# Nanobody substitutions at the surface of a short-chain dehydrogenase/reductase

The starting design was a 126-residue nanobody modelled against an Actinomycetes short-chain dehydrogenase/reductase (SDR).

Target: MSELLDFTGKVVLITGGATGIGRATALAFAQQGARVVVGDVDDRAAETVRLIEESGGTALFVRTDVTSAADVQQLVRTTVDTYGGLHVAFNNAGILPPTGPLAEQSEDDFDRTIAVDLKGVFLALKYEIEHMAAAGGGSIINTASVAGVIADPGMAPYVAAKHGVVGLTRAAAIDYAAAGVRVNALAPGLVDTPMTKVWQEDAEIWDAVAASNGFHRAAAPEEIAGTVLFLASDLASFTTGTVVTADAGQTAH

Starting binder: QVQLVESGGGLVQAGDSLRLSCAASGRDLEYYTFAWFRQAPGKEREFVAAINWEFGSTYYADSVRGRFTISKDNAKNTVNLRMNSLKSEDTAIYYCAAMPEGLGLDWNNPKDYRYWGQGTQVTVSS

In silico complex, binder last:
Amino acid sequence: MSELLDFTGKVVLITGGATGIGRATALAFAQQGARVVVGDVDDRAAETVRLIEESGGTALFVRTDVTSAADVQQLVRTTVDTYGGLHVAFNNAGILPPTGPLAEQSEDDFDRTIAVDLKGVFLALKYEIEHMAAAGGGSIINTASVAGVIADPGMAPYVAAKHGVVGLTRAAAIDYAAAGVRVNALAPGLVDTPMTKVWQEDAEIWDAVAASNGFHRAAAPEEIAGTVLFLASDLASFTTGTVVTADAGQTAH
Amino acid sequence: QVQLVESGGGLVQAGDSLRLSCAASGRDLEYYTFAWFRQAPGKEREFVAAINWEFGSTYYADSVRGRFTISKDNAKNTVNLRMNSLKSEDTAIYYCAAMPEGLGLDWNNPKDYRYWGQGTQVTVSS
Repeated sequence: MSELLDFTGKVVLITGGATGIGRATALAFAQQGARVVVGDVDDRAAETVRLIEESGGTALFVRTDVTSAADVQQLVRTTVDTYGGLHVAFNNAGILPPTGPLAEQSEDDFDRTIAVDLKGVFLALKYEIEHMAAAGGGSIINTASVAGVIADPGMAPYVAAKHGVVGLTRAAAIDYAAAGVRVNALAPGLVDTPMTKVWQEDAEIWDAVAASNGFHRAAAPEEIAGTVLFLASDLASFTTGTVVTADAGQTAH
Repeated sequence: QVQLVESGGGLVQAGDSLRLSCAASGRDLEYYTFAWFRQAPGKEREFVAAINWEFGSTYYADSVRGRFTISKDNAKNTVNLRMNSLKSEDTAIYYCAAMPEGLGLDWNNPKDYRYWGQGTQVTVSS
């Protein structure tokens, strides 16, 4: 990455940074000079920090349940206290509920999905914006999904939560544009993660899933991280309130 | 790959209880839903109960709701079916099965399950 994507002096907060897209994005920001804070319930986030530190970067893991307002508030406070600011936030924590027809979905599964995938993003936005608006601006990227712009069979609670993330993104962008806070959603398609590696073990499933996009493959997590870096950067200075798909054309038709 | 081995079948009297166990081995079990299906002689394989590993969510066929309980044991990597108040209609071969999550697959459809055990016979005499 060139000086156009230089994050030296920037403080970046990432939720859901223990594996997958979140880990790859944390590594990418650190490689570009950012100091990175990772919030996660999964202790593998310590590995993400260790990888950053082994490469000469600066990072911190804060154990965080994004459904807890107290945890999220403490995550932002610790970020600001430790590194002196907060310039970029990547709200990426999420879970995928059991699939099945909508009428067969339990209320408990629905509530848990909403709490993590939607309310967790709301809580993160709340405390990140509280700081950024007072500090003169910032950039926030929320992980939606292709499920935030279309629907697949059997995924109603997840689809609802991810569409809600797009709604929160638009609302926050409108409310805080004058304060210099940009807010955008990322809608990834098929990405090579621990979850999708399970699908790869069945060739029939994998052939069907990969055929659903124009590149006929999963993205490496690093390919998604590049879109996050762009949205975080001054190259995106006029971009706010939008949903950026990184889905190899899956939703373009 | 997930490998599944059932145990606990046998002959019991109507009204008795029985516990089936399914030992699951393989990587990344948290990304699967596990289920019990059964097949009586001359009938199609039918759904009995399912449990999502990560969420712990459980699902039951109407014919067994209130009598059967599906559970998991994280330490032993087992999926268990406690069957109470057994009836002669419960006589069948019981199969443990697993399906990957995140694909919109239907937890009550046997065609959506990719891994199957060899089955264990349950016979309920009157």

Numbering runs sequentially along each chain, not by an antibody scheme. The binder's CDR1 lay against target P194, M195 and V198, while CDR2 covered target loop I95–P98 and helical residues D109 and R112. CDR3 bridged target P98 and T99 to W199, D202 and I205. All structures and outcomes are computational predictions, untested by experiment.

## 1. G102L

Modelling placed G102L, in CDR3, far below the starting design. The glycine had only grazed target L96, T99, M155 and W199, and the mutant found no reliable binding position. This suggested little room for a side chain.

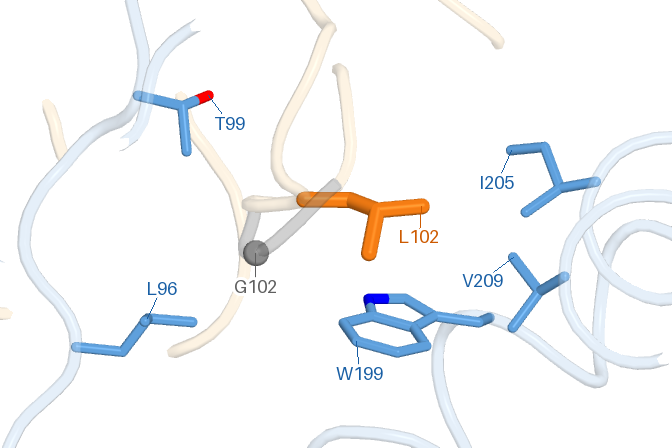
G102L overlaid on the earlier pose, with the old residue gray, the new orange, and target L96, T99 and W199 blue. Each close-up shows one of several predicted models, with close polar atoms joined by dashes; the text follows the consensus of the predictions, so the two can differ.

## 2. E101Q

E101Q, in CDR3, left the predicted interaction about unchanged. Glutamine traded glutamate's contact with target P98 and hydrogen bond to the T99 backbone for similar links to L96. The negative charge appeared dispensable, and the starting design remained the current lead.

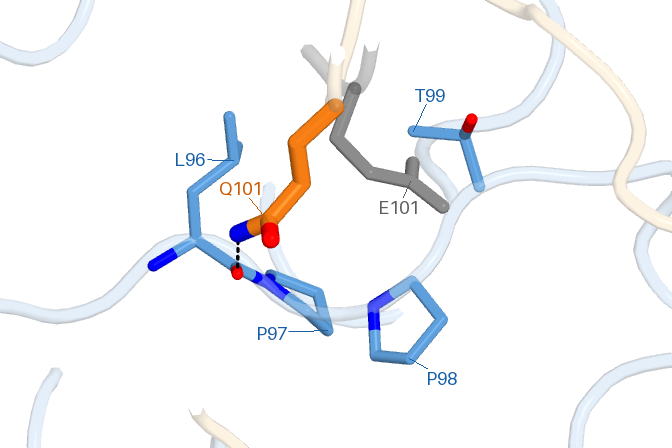
E101Q beside target L96, P98 and T99.

## 3. F55Y

With F55Y in CDR2, predicted affinity held. Tyrosine retained target I95, P98 and R112 but lost L96, P97 and D109. The added hydroxyl brought no evident benefit, and phenylalanine stayed.

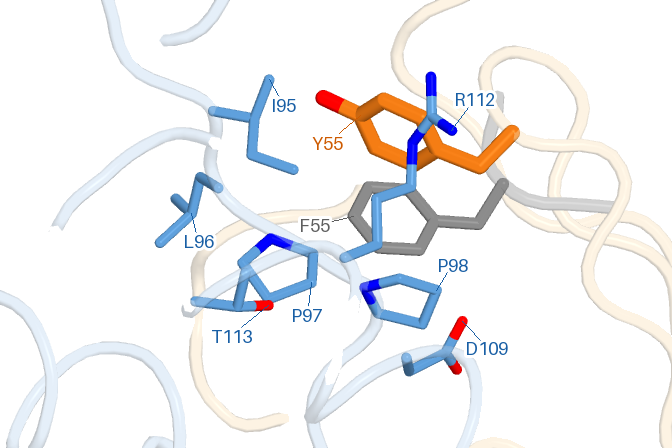
F55Y near target I95, P98 and R112.

## 4. G104H

The G104H mutant seemed no different as a binder in the model. Histidine leaned against target P153, which the CDR3 glycine had only brushed. The position apparently had spare room, but the substitution was not kept.

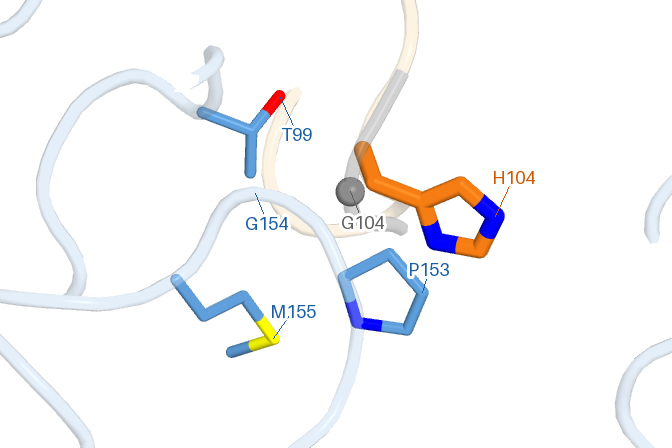
G104H next to target P153.

## 5. L103P

For L103P against the current lead, the predicted advantage went to the mutant. Leucine had touched target W199 and I205, whereas proline met W199 and M155. The flanking binder glycines gained backbone hydrogen bonds, G102 to target T99 and G104 to P153. Proline restricts backbone rotation and may have shaped CDR3 for these bonds. The mutant became the current lead.

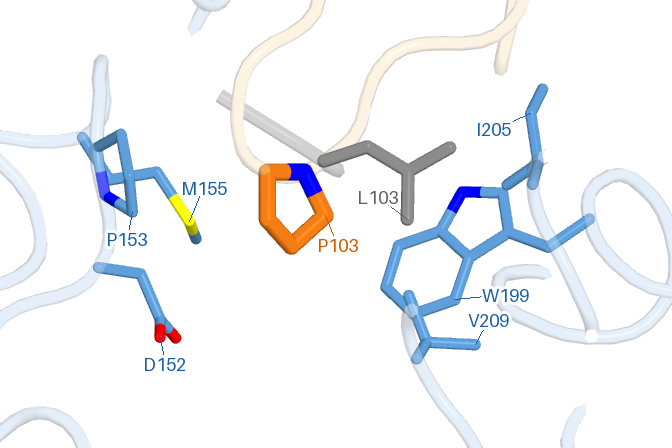
L103P among target P153, M155, W199 and I205.

## 6. E101R and D106Y

Modelling put the CDR3 pair E101R and D106Y above the current lead. Arginine lay along target L96–P98, bonding to the L96 backbone where glutamate had bonded to T99. Tyrosine removed a negative charge near target E104, extended contact from P101 to G100, P153 and G154, and hydrogen-bonded to the G154 backbone. Both were carried forward, although their contributions could not be separated and binder E54 lost its salt bridge to target R112.

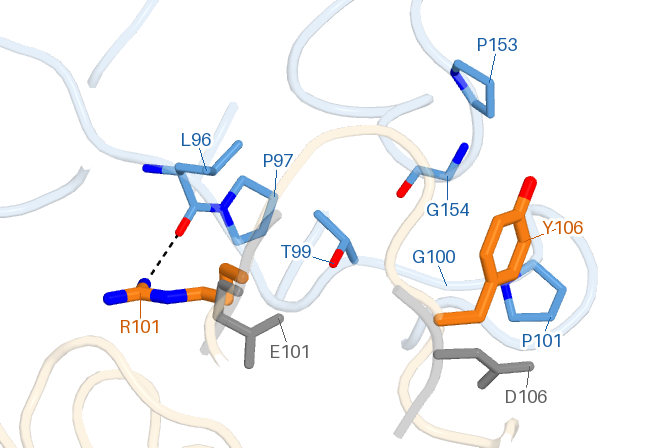
E101R and D106Y with target L96, P97, P101 and G154.

## 7. Y106N

Y106N weakened the predicted interaction and was dropped. Asparagine kept target G100 and P101 and hydrogen-bonded to E104, but no longer reached P153 or G154. A small polar side chain probably covered too little of this surface.

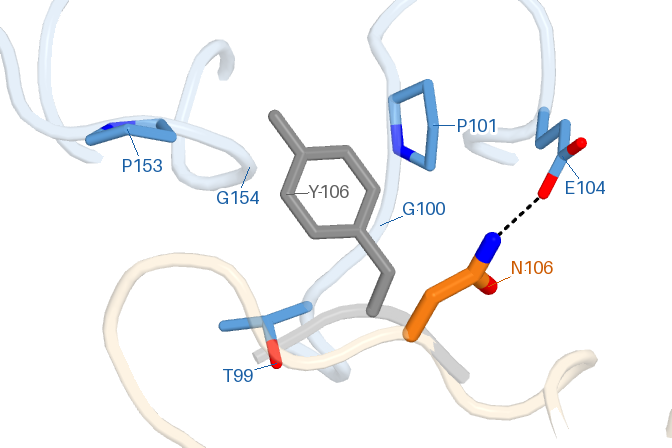
Y106N beside target P101, E104, P153 and G154.

## 8. R114P

When R114P entered CDR3, predicted affinity rose. Proline preserved contact with target D202 and I205 while giving up arginine's salt bridges to D202 and E204. Binder Y59 also gained target Q105 and S106, and binder W107 gained P98. Loop stiffening may have outweighed the lost charge pairs, and the mutant became the current lead.

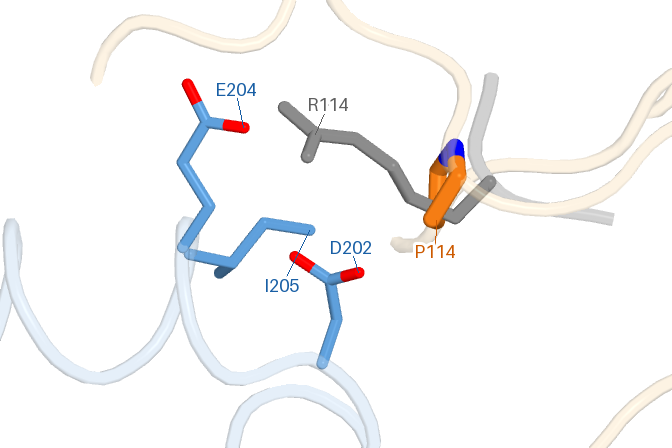
R114P opposite target D202, E204 and I205.

## 9. P100I, R101L, Y106L and N109E

The CDR3 mutant combining P100I, R101L, Y106L and N109E appeared a far weaker binder in the model. Binder I100 exchanged target I205 for V198, and L101 lost P97 and the hydrogen bond to L96. Binder L106 retained only target G100, while position 109 made no stable contact in either form. The loop's grip had thinned at several points, so no single cause emerged. None was kept.

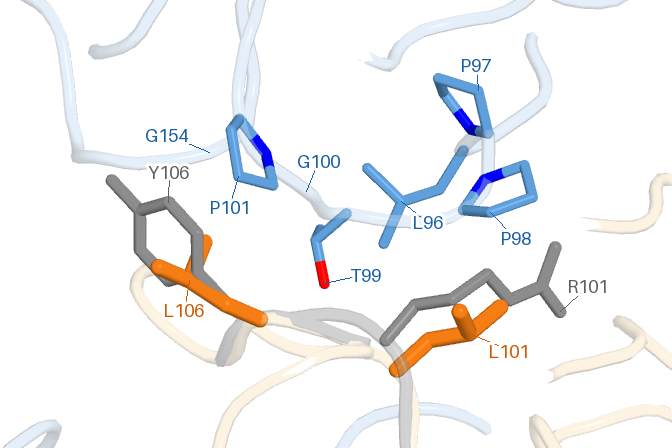
R101L and Y106L near target L96, P98 and G100.

## 10. Y32F, F55V, Y59L and R101L

Against Y32F, F55V, Y59L and R101L together, the current lead kept a large predicted advantage. Binder F32 still touched target V198, but V55 retained only R112 from the broad patch under phenylalanine. Binder L59 lost target P98, Q105, S106 and a hydrogen bond to D109, and L101 again lacked the bond to L96. Shrinking both CDR2 aromatics plausibly contributed, though neither was isolated.

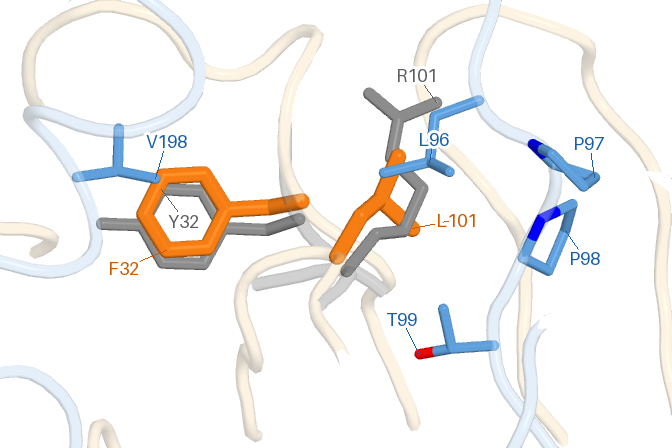
R101L and Y32F with target L96, P98 and V198.

## 11. Y31M, F55W, Y59F and M99I

Modelling ranked Y31M, F55W, Y59F and M99I together above the current lead, and all were carried forward. In CDR1, M31 kept target M195 and V198 but released P194. Binder W55 covered the same residues as phenylalanine, F59 retained only target P98, and I99 made no lasting contact. The larger tryptophan ring may have fitted more closely, but the contacts did not explain the gain.

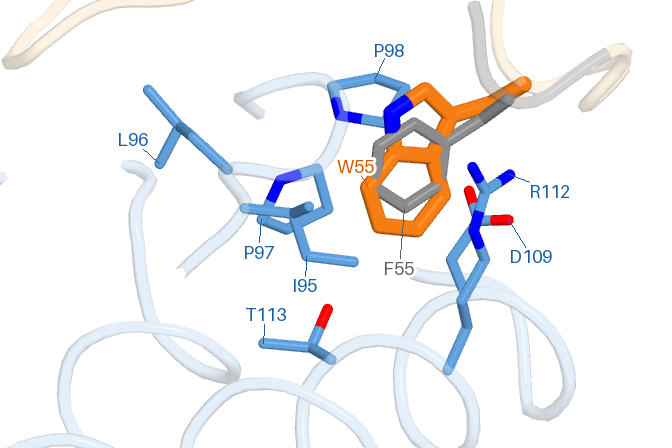
F55W against target I95–P98, D109 and R112.

## 12. S57N, P103L, N108Y and Y115N

The combination of S57N, P103L, N108Y and Y115N greatly weakened the predicted interaction and was rejected. No dependable complex formed. In the current lead, binder S57 bonded to target D109, P103 touched D152, M155 and W199, N108 met P101, and Y115 skimmed E201. Reversing the earlier proline gain was a plausible but unproven contributor.

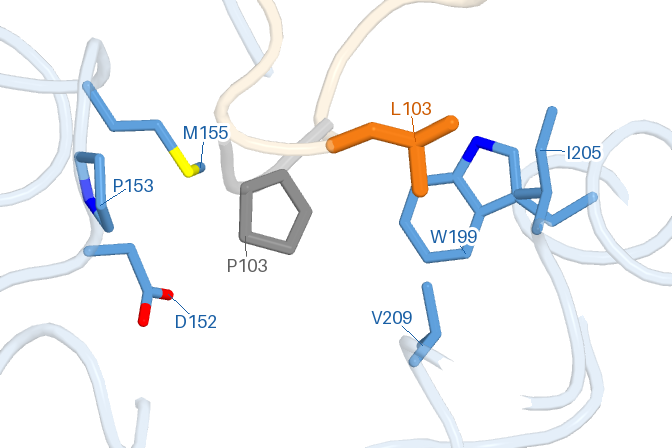
P103L near target D152, M155 and W199.

## 13. T33S, S57N, F59L and Y106P

With T33S, S57N, F59L and Y106P, predicted affinity fell sharply, and the current lead stood. The mutant's placement was too uncertain to assign contacts. The substitutions altered binder T33 and F59 beside target P98, the S57 bond to target D109, and the Y106 ring spanning two target loops. S57N was shared with the preceding mutant but was never tested alone.

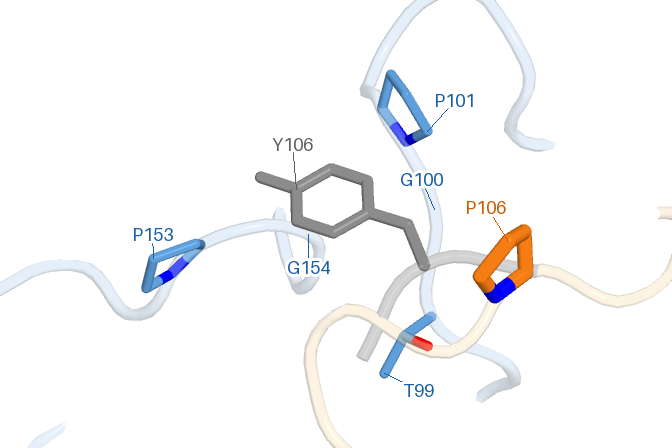
Y106P beside target G100, P101, P153 and G154.

## 14. G102F

The G102F mutant was modelled as a weaker binder and was not kept. Phenylalanine preserved the backbone bond to target T99 and added contacts with W199, I205 and V209. However, binder P100 lost target I205, and binder P114 lost D202. The ring may have reached this hydrophobic patch at the expense of the surrounding loop's fit.

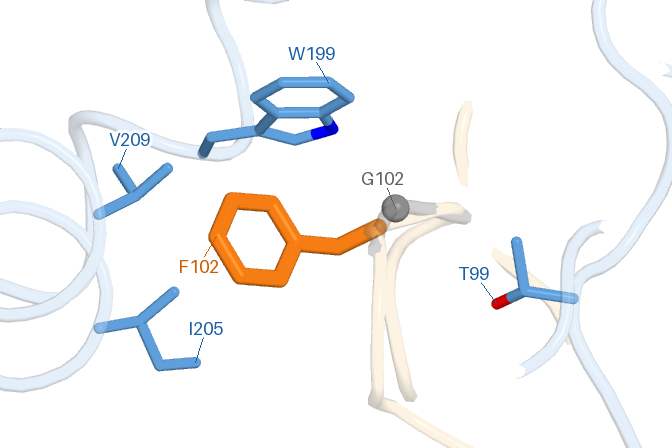
G102F among target T99, W199, I205 and V209.

## 15. W55L and N108F

Between the current lead and W55L with N108F, the prediction strongly favored the lead. Leucine kept target I95 and P97 and made a backbone hydrogen bond to R112, but lost L96, P98 and D109. Binder F108 added target E104 to its P101 contact, while binder Y106 lost P153 and its bond to G154. Either substitution could have been responsible.

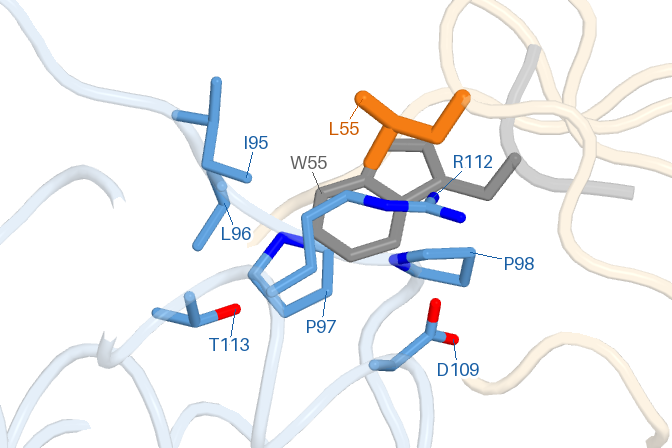
W55L near target I95, P97, P98 and R112.

## 16. Y106L

Modelling placed Y106L about level with the current lead, which kept its tyrosine. Leucine touched the same target residues, G100, P101, P153 and G154, without the hydrogen bond. Alongside the asparagine result, this suggested that nonpolar coverage mattered more than the hydroxyl.

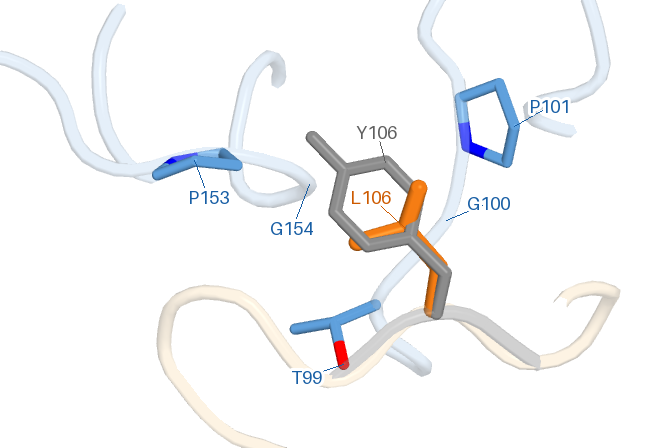
Y106L against target G100, P101, P153 and G154.

## 17. G102R

G102R weakened the predicted interaction and was discarded. Arginine kept the backbone bond to target T99, reached W199, I205 and V209, and hydrogen-bonded to the I205 backbone. Since leucine and phenylalanine had also fared worse, the loop probably depended on glycine's small size or backbone freedom.

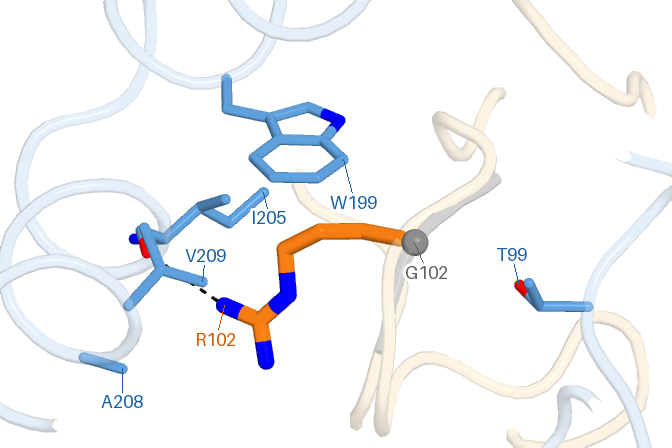
G102R with target T99, W199, I205 and V209.

## The best design and what the target favors

Mutant 11 was the best design, with a confidently modelled interface and much stronger predicted binding than the start. It carried Y31M, F55W, Y59F, M99I, E101R, L103P, D106Y and R114P.

Final binder: QVQLVESGGGLVQAGDSLRLSCAASGRDLEMYTFAWFRQAPGKEREFVAAINWEWGSTFYADSVRGRFTISKDNAKNTVNLRMNSLKSEDTAIYYCAAIPRGPGLYWNNPKDYPYWGQGTQVTVSS

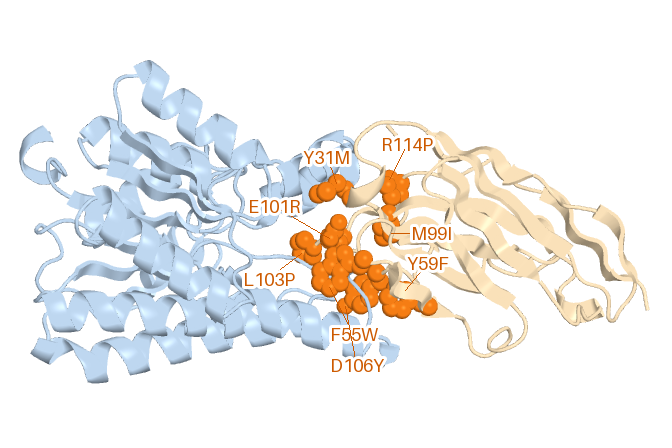
The final complex, with the target pale blue, the binder pale orange and substituted side chains as orange spheres.

The predictions favored close coverage of the proline-rich target loop I95–P101. In CDR2, this meant an aromatic residue at 55, with F59 and N52 beside target P98 and S57 bonded to D109. In CDR3, R101 and W107 lined the same loop, while binder residues 102, 105 and 107 made backbone hydrogen bonds to target T99. Binder M31 and Y32 covered target V198.

The clearest predicted preferences were glycine at binder position 102, proline at 103 against target M155 and W199, and proline at 114 beside target D202 and I205. Position 106 favored a sizeable, largely nonpolar side chain bridging target P101 and P153.

The models argued against bulk at binder position 102, even when it added contacts, and against a small polar residue at 106. Aliphatic residues at 55 or 59, leucine at 101 and asparagine at 57 also warrant caution, although they appeared only in combinations.